Interviewer: What surface does the binder cover on this target, a TubC N-terminal docking domain-containing protein from Devosiaceae?

Designer: A helical face rich in aromatic residues, and an adjoining strand bearing arginines. The 91-residue minibinder lays helices against the first and pairs its own strand with the second. All structures and binding changes here are computed, not measured.

Interviewer: The target is: MAYSDPMPDAYVAEFLDLARSANVTFDITGDRLHMRMIRPNWAMWAPIRHLLDEIGHERIEAFVRREVAARQAVESWNEASVERLKGAAEVMREGV

The starting binder, our first template, is: MRFEREAQAKGVGLPEADFRRVFDNMVAGMRKQKVPEALVQELQRMFEEFVAQGNLSDEEKAAFLSRIQDRVAAALGKPLEFTAYIDPVPQ

Computed backbone of the complex, before any changes:
Amino acid sequence: MAYSDPMPDAYVAEFLDLARSANVTFDITGDRLHMRMIRPNWAMWAPIRHLLDEIGHERIEAFVRREVAARQAVESWNEASVERLKGAAEVMREGV
Amino acid sequence: MRFEREAQAKGVGLPEADFRRVFDNMVAGMRKQKVPEALVQELQRMFEEFVAQGNLSDEEKAAFLSRIQDRVAAALGKPLEFTAYIDPVPQ
Repeated sequence: MAYSDPMPDAYVAEFLDLARSANVTFDITGDRLHMRMIRPNWAMWAPIRHLLDEIGHERIEAFVRREVAARQAVESWNEASVERLKGAAEVMREGV
Repeated sequence: MRFEREAQAKGVGLPEADFRRVFDNMVAGMRKQKVPEALVQELQRMFEEFVAQGNLSDEEKAAFLSRIQDRVAAALGKPLEFTAYIDPVPQ
């Protein structure tokens, strides 16, 4: 059973999309995985709960934490890129 | 890869412990959003009377929660929002 992860990230992402369609989202608050609900579709609760148990909270948490970290890394890269562009523009102006 | 949609409905639902926990989280959300305590207590009485009926189907439990969230939304003028911690269920 070590050939591949039997619960690949794409499978977790599909679950999170399904949950979102029922107004159920997941985030990290207080260093814990939270399920946030704003007028959830309760007809979807049983399927969502089943899949949550099948996937396991640890795998969902790890996925969500990686998404948060990836988003932060992209934001940091974009900020650094903007600063590099500003610096290059200033050097070009001063070098004239 | 796609989830089995049939598995979503089959034999998996709102066990009594999950049903009560969800309602308790909704009550916490009601209080956080300043729903009048008289309404909160009325809904808690309704929940206990509903549970006392026994032999509740998952569809009946879902319909009850939908009625509760709609009633609270009417009182708030906006949707009830609440959160829950996700812990593994010990066996």

Each mutant is compared with the template, the best design so far. Does P88->G make it bind better?

Designer: No, predicted binding stays about the same. The loop proline rests against target H57, while glycine only grazes it, so that contact seems dispensable. The template stays.

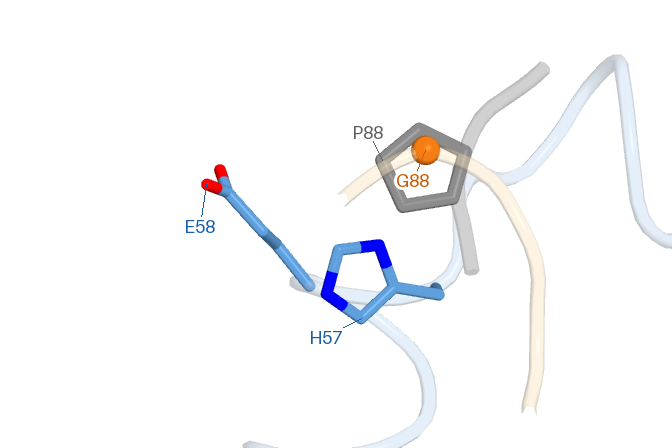
P88->G near target H57 and E58, with the old side chain gray, the new orange and target residues blue. The close-ups each come from a single predicted structure, whose polar contacts are dashed; the discussion ignores those that don't recur across predictions.

Interviewer: True or false: Y85->G weakens binding.

Designer: False; it is predicted to bind about as well. This strand position loses its packing against target R32 and H34, suggesting the ring adds little overall. The edit isn't kept.

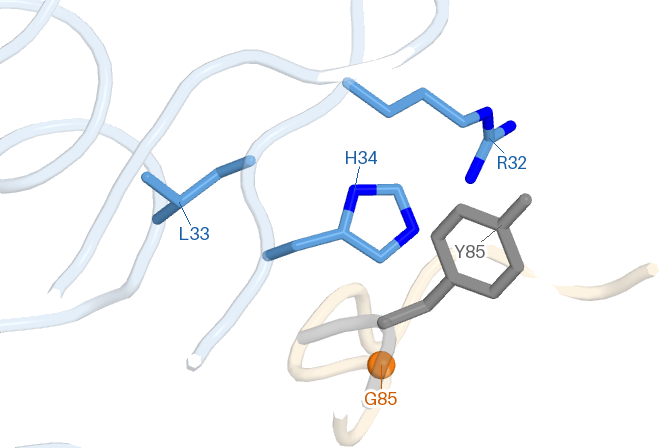
Y85->G beside target R32, L33 and H34.

Interviewer: Does the mutant with M1->H and I86->A show enhanced affinity?

Designer: Yes, enhanced in the prediction, and it becomes the template. Binder H1 makes no lasting contact. In the loop after the strand, A86 gives up target H34, M35 and H57 but keeps F26, L33, L52 and the backbone hydrogen bond to L33. A smaller residue may fit more comfortably, though neither edit is isolated.

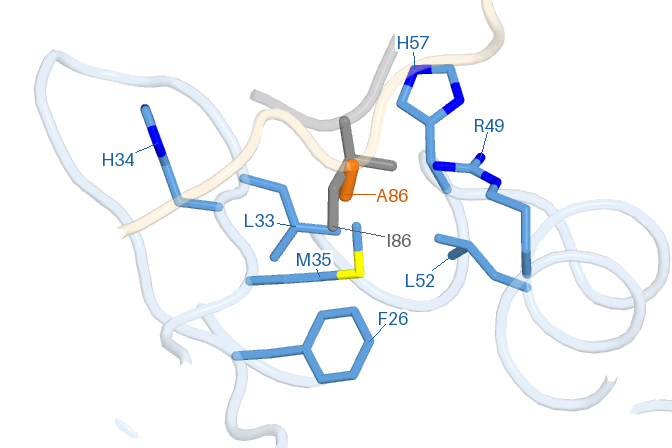
I86->A among target F26, L33, M35 and L52.

Interviewer: Do A7->I, L14->S and D87->S improve binding?

Designer: No, it is predicted to bind worse, so all are dropped. Position 7 loses target P47, position 14 loses target W45, and S87 trades a salt bridge with target R32 for hydrogen bonds to the target's L33 backbone. Any of these could contribute.

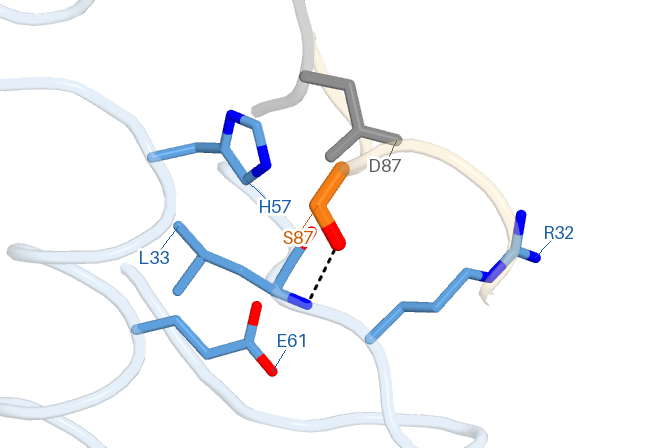
D87->S near target R32, L33 and H57.

Interviewer: True or false: with A86->M, the binder falls short of the template.

Designer: True, it is expected to bind less well. Methionine reaches target M35, but the backbone bond to target L33 goes, as does binder D87's salt bridge. The longer side chain may displace the loop. Alanine stays.

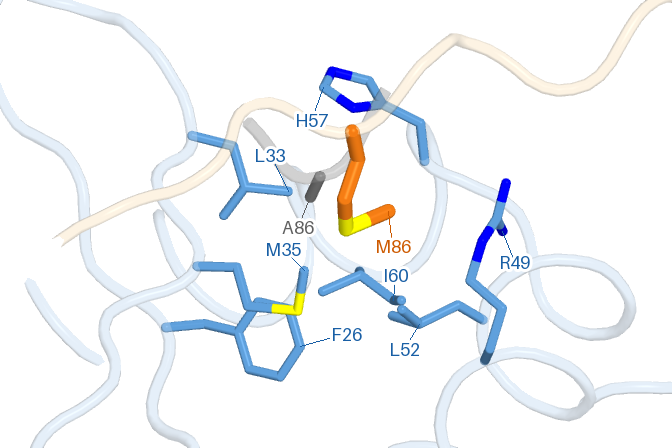
A86->M among target F26, L33, M35 and L52.

Interviewer: Does Y85->P enhance affinity?

Designer: Yes, computed affinity rises, and proline joins the template. Tyrosine lay against target R32 and H34, whereas proline only brushes the surface. Since glycine brought no gain earlier, I infer that proline helps by restricting the backbone, beyond simply removing the ring.

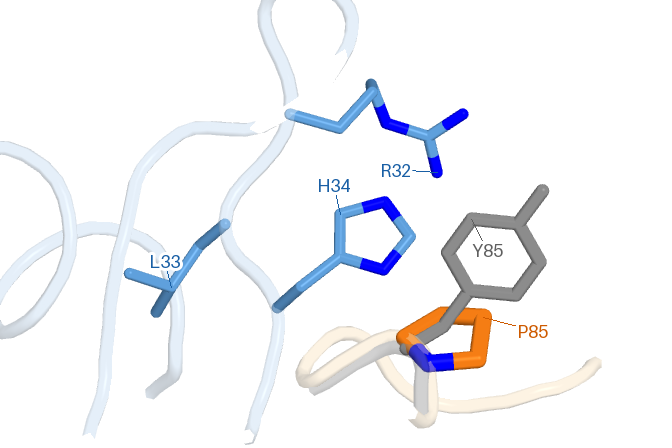
Y85->P beside target R32, L33 and H34.

Interviewer: Do E81->V and A86->F make it bind better?

Designer: No, predicted binding is far worse, and neither is kept. V81 still touches target I38 but cannot form the salt bridge to R36. F86 reaches target I60 while losing backbone hydrogen bonds to L33 and R49. Both lost charge pairing and crowding are plausible causes.

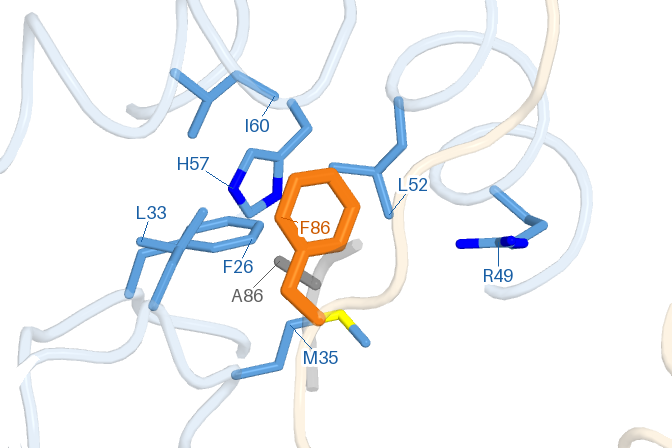
A86->F among target L33, L52, H57 and I60.

Interviewer: True or false: L80->V, T83->F and A86->L together weaken binding.

Designer: True, and the predicted drop is large, so the template stands. Position 80 remains peripheral, and F83 shifts from target M35 toward H34. L86 touches more of the target's hydrophobic pocket but loses both backbone bonds. That again suggests bulk at 86 is costly, without isolating it.

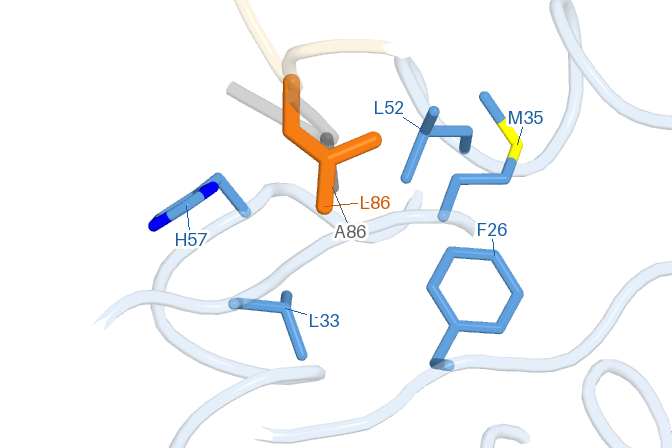
A86->L among target F26, L33, M35 and L52.

Interviewer: Does the mutant with E81->S and D87->H have higher affinity?

Designer: No, it is computed to be comparable and isn't adopted. These loop residues lose their salt bridges to target R36 and R32, although S81 still meets target I38, and H87 lies against target R32 and H57. Neither bridge looks essential.

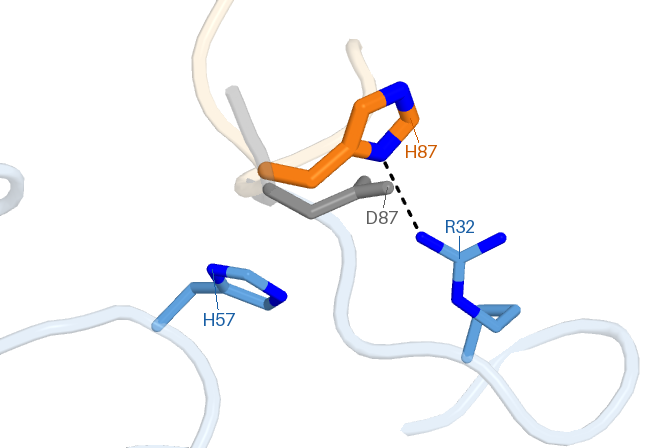
D87->H near target R32 and H57.

Interviewer: Does E4->L improve binding?

Designer: Yes, predicted binding goes up, making this the template. In the first helix, glutamate lay against target L18 and M44; leucine meets target Y11, E14 and L51 in a shifted pose. This largely nonpolar patch probably prefers a side chain with no charge to bury.

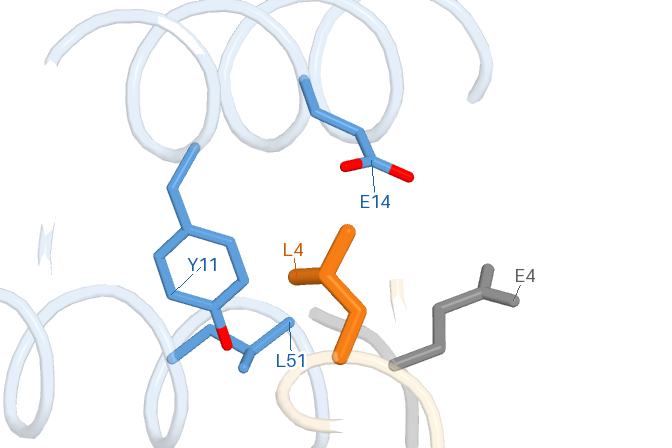
E4->L near target Y11, E14 and L51, with the old binder overlaid on the new pose.

Interviewer: True or false: with F3->L and D18->E, it no longer binds as well.

Designer: False; modelled binding holds level, and the template is unchanged. L3 keeps target Y11 and adds E14 and F15. In the second helix, E18 stays against target R49 but loses the hydrogen bond to W45.

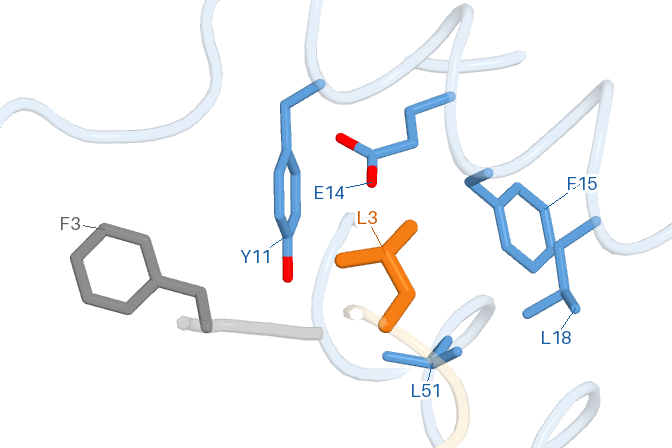
F3->L near target Y11, E14 and F15, with the old binder overlaid on the new pose.

Interviewer: Do V12->S, S66->I and E81->I enhance affinity?

Designer: No, expected affinity is comparable, so none is kept. Loop residue 12 lets go of target H50, I66 in the fourth helix settles against target W42, and I81 touches target R36 without a salt bridge. Gains and losses may cancel.

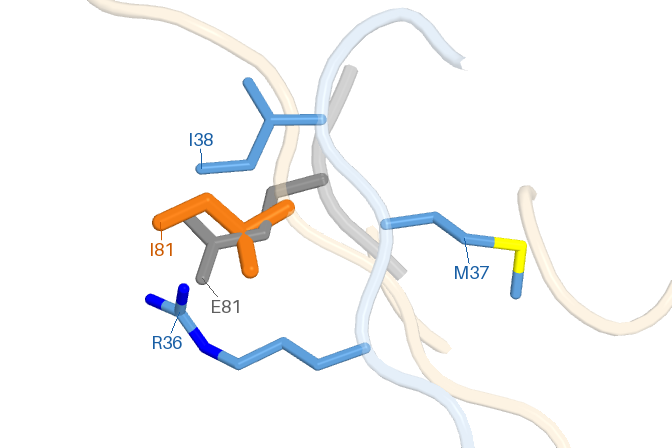
E81->I beside target R36, M37 and I38.

Interviewer: Do F3->Q, L4->V and S66->F make it bind better?

Designer: No, it is predicted to bind worse, and the template holds. Q3 hydrogen-bonds to the backbone of target Y11, V4 moves to target L18, M44 and P47, and F66 meets target N41 and W42. A less hydrophobic first helix may be responsible, but binder A86 also loses its bond to target R49.

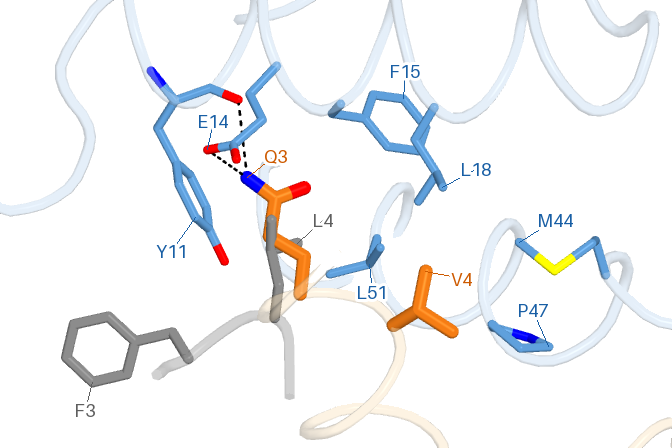
F3->Q and L4->V near target Y11, L18 and M44, with the old binder overlaid on the new pose.

Interviewer: True or false: F3->L alone weakens binding.

Designer: False; predicted binding is much the same. Leucine again adds target E14 and F15 to the Y11 contact, so an aromatic ring seems optional here. Phenylalanine stays.

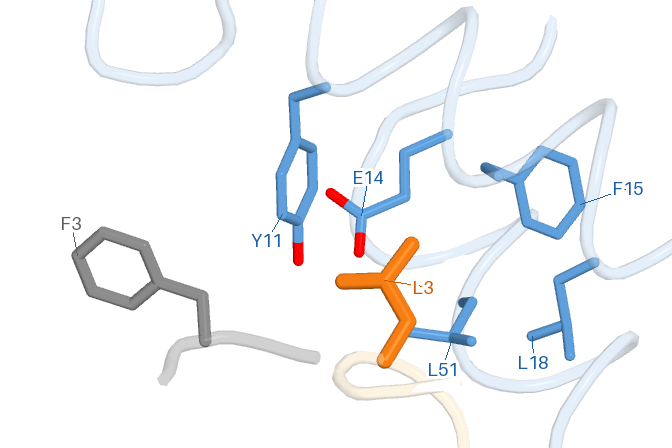
F3->L beside target Y11, E14 and F15, with the old binder overlaid on the new pose.

Interviewer: Does D18->E alone enhance affinity?

Designer: No, computed affinity is comparable, so aspartate remains. The longer acid keeps its contact with target R49 and gives up the hydrogen bond to W45 at no evident cost.

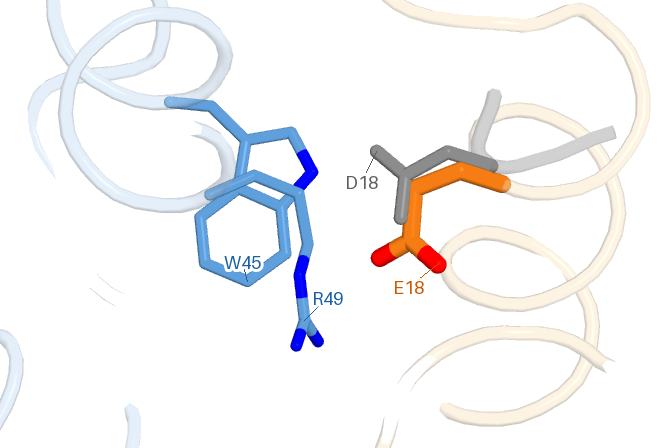
D18->E near target W45 and R49.

Interviewer: Do L14->M, D18->E and R21->W improve binding?

Designer: Yes, predicted binding goes up, and all three enter the template. M14 keeps target W45 but leaves A46, and E18 hydrogen-bonds to that tryptophan. Binder R21 sat near the like-charged target R49, whereas W21 leans on target W45. Replacing repulsion with aromatic packing is a plausible explanation, though that edit is never tested alone.

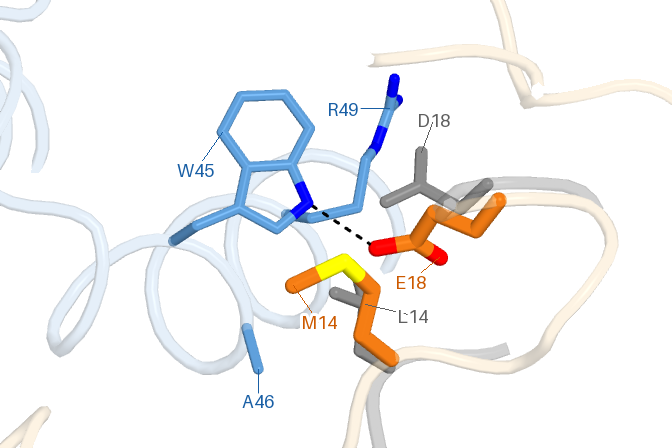
D18->E and L14->M near target W45, A46 and R49.

Interviewer: True or false: with E18->K and V22->A, it falls short of the template.

Designer: True, it is modelled to bind less well, and both are dropped. K18 loses the hydrogen bond to target W45 and brings positive charge beside R49. A22 still touches target W42 and W45, but with less nonpolar surface. Either could hurt.

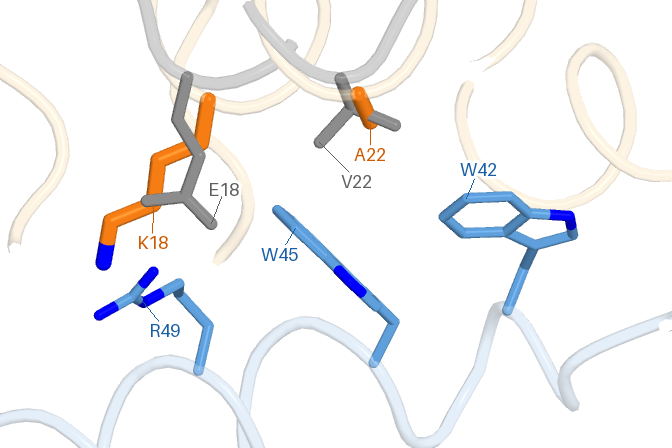
E18->K and V22->A near target W42, W45 and R49.

Interviewer: Does the mutant with F3->L, G13->T and T83->S show enhanced affinity?

Designer: No, predicted affinity is comparable, and the template stays. L3 loses target L51, T13 skims target A46 as glycine did, and S83 loosens its contact with target R36. These changes appear tolerated together.

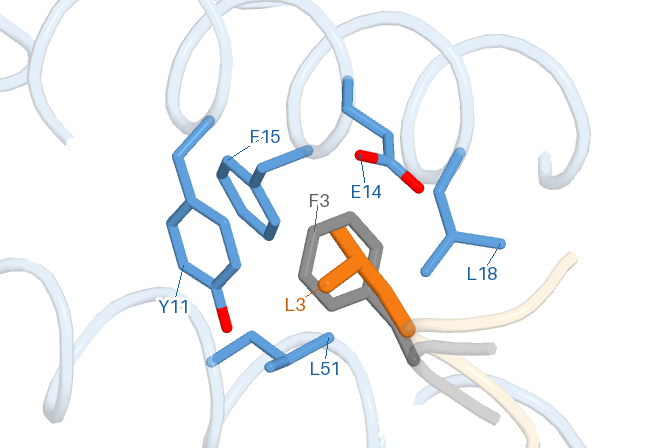
F3->L among target Y11, F15 and L51.

Interviewer: Do F3->L, G13->T and A73->D make it bind better?

Designer: No, expected binding stays about the same, so none is kept. Positions 3 and 13 behave as before. Position 73, previously without a stable contact, forms a salt bridge from the fourth helix to target R39. The contacts don't explain why that brings no gain.

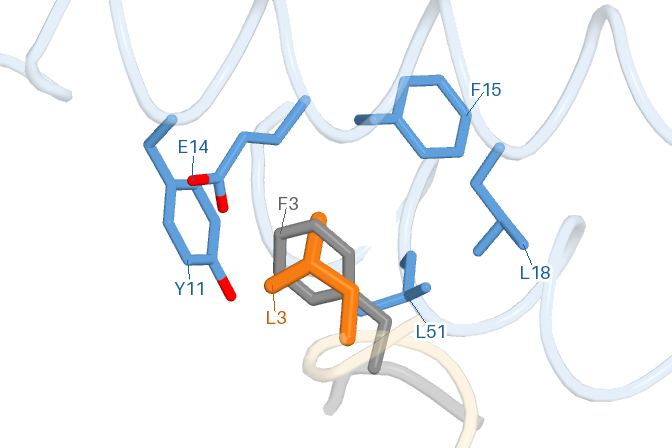
F3->L near target Y11, E14 and F15.

Interviewer: Which design is best overall?

Designer: The one carrying M1->H, E4->L, L14->M, D18->E, R21->W, Y85->P and I86->A. It is predicted to bind far better than the start, with a confidently modelled interface: HRFLREAQAKGVGMPEAEFRWVFDNMVAGMRKQKVPEALVQELQRMFEEFVAQGNLSDEEKAAFLSRIQDRVAAALGKPLEFTAPADPVPQ

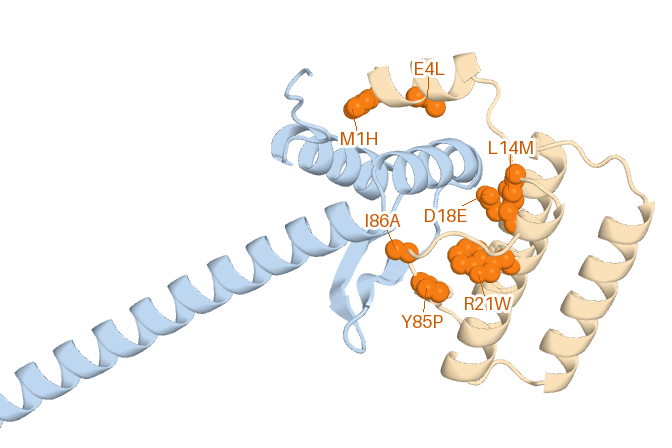
The final complex, target pale blue and binder pale orange, with side chains that differ from the start as orange spheres.

Interviewer: What does this target want from a binder?

Designer: Along its strand, the predictions favor backbone pairing: binder F82, A84 and A86 with target M37, M35 and L33. They favor proline at 85 and alanine at 86, where every mutant that enlarged the alanine fared worse.

On the helical face, they favor hydrophobic residues at binder positions 3 and 4, although L4's partners vary with the pose and it ends up against target M44. Around target W45, they favor nonpolar side chains at 14, 21 and 22, plus an acid at 18. Binder M26, A62, L65 and Q69 surround target W42, but no edit tests them.

The predictions argue against bulk at 86, probably against positive charge near target R49, and against assuming that an extra contact or salt bridge means tighter binding.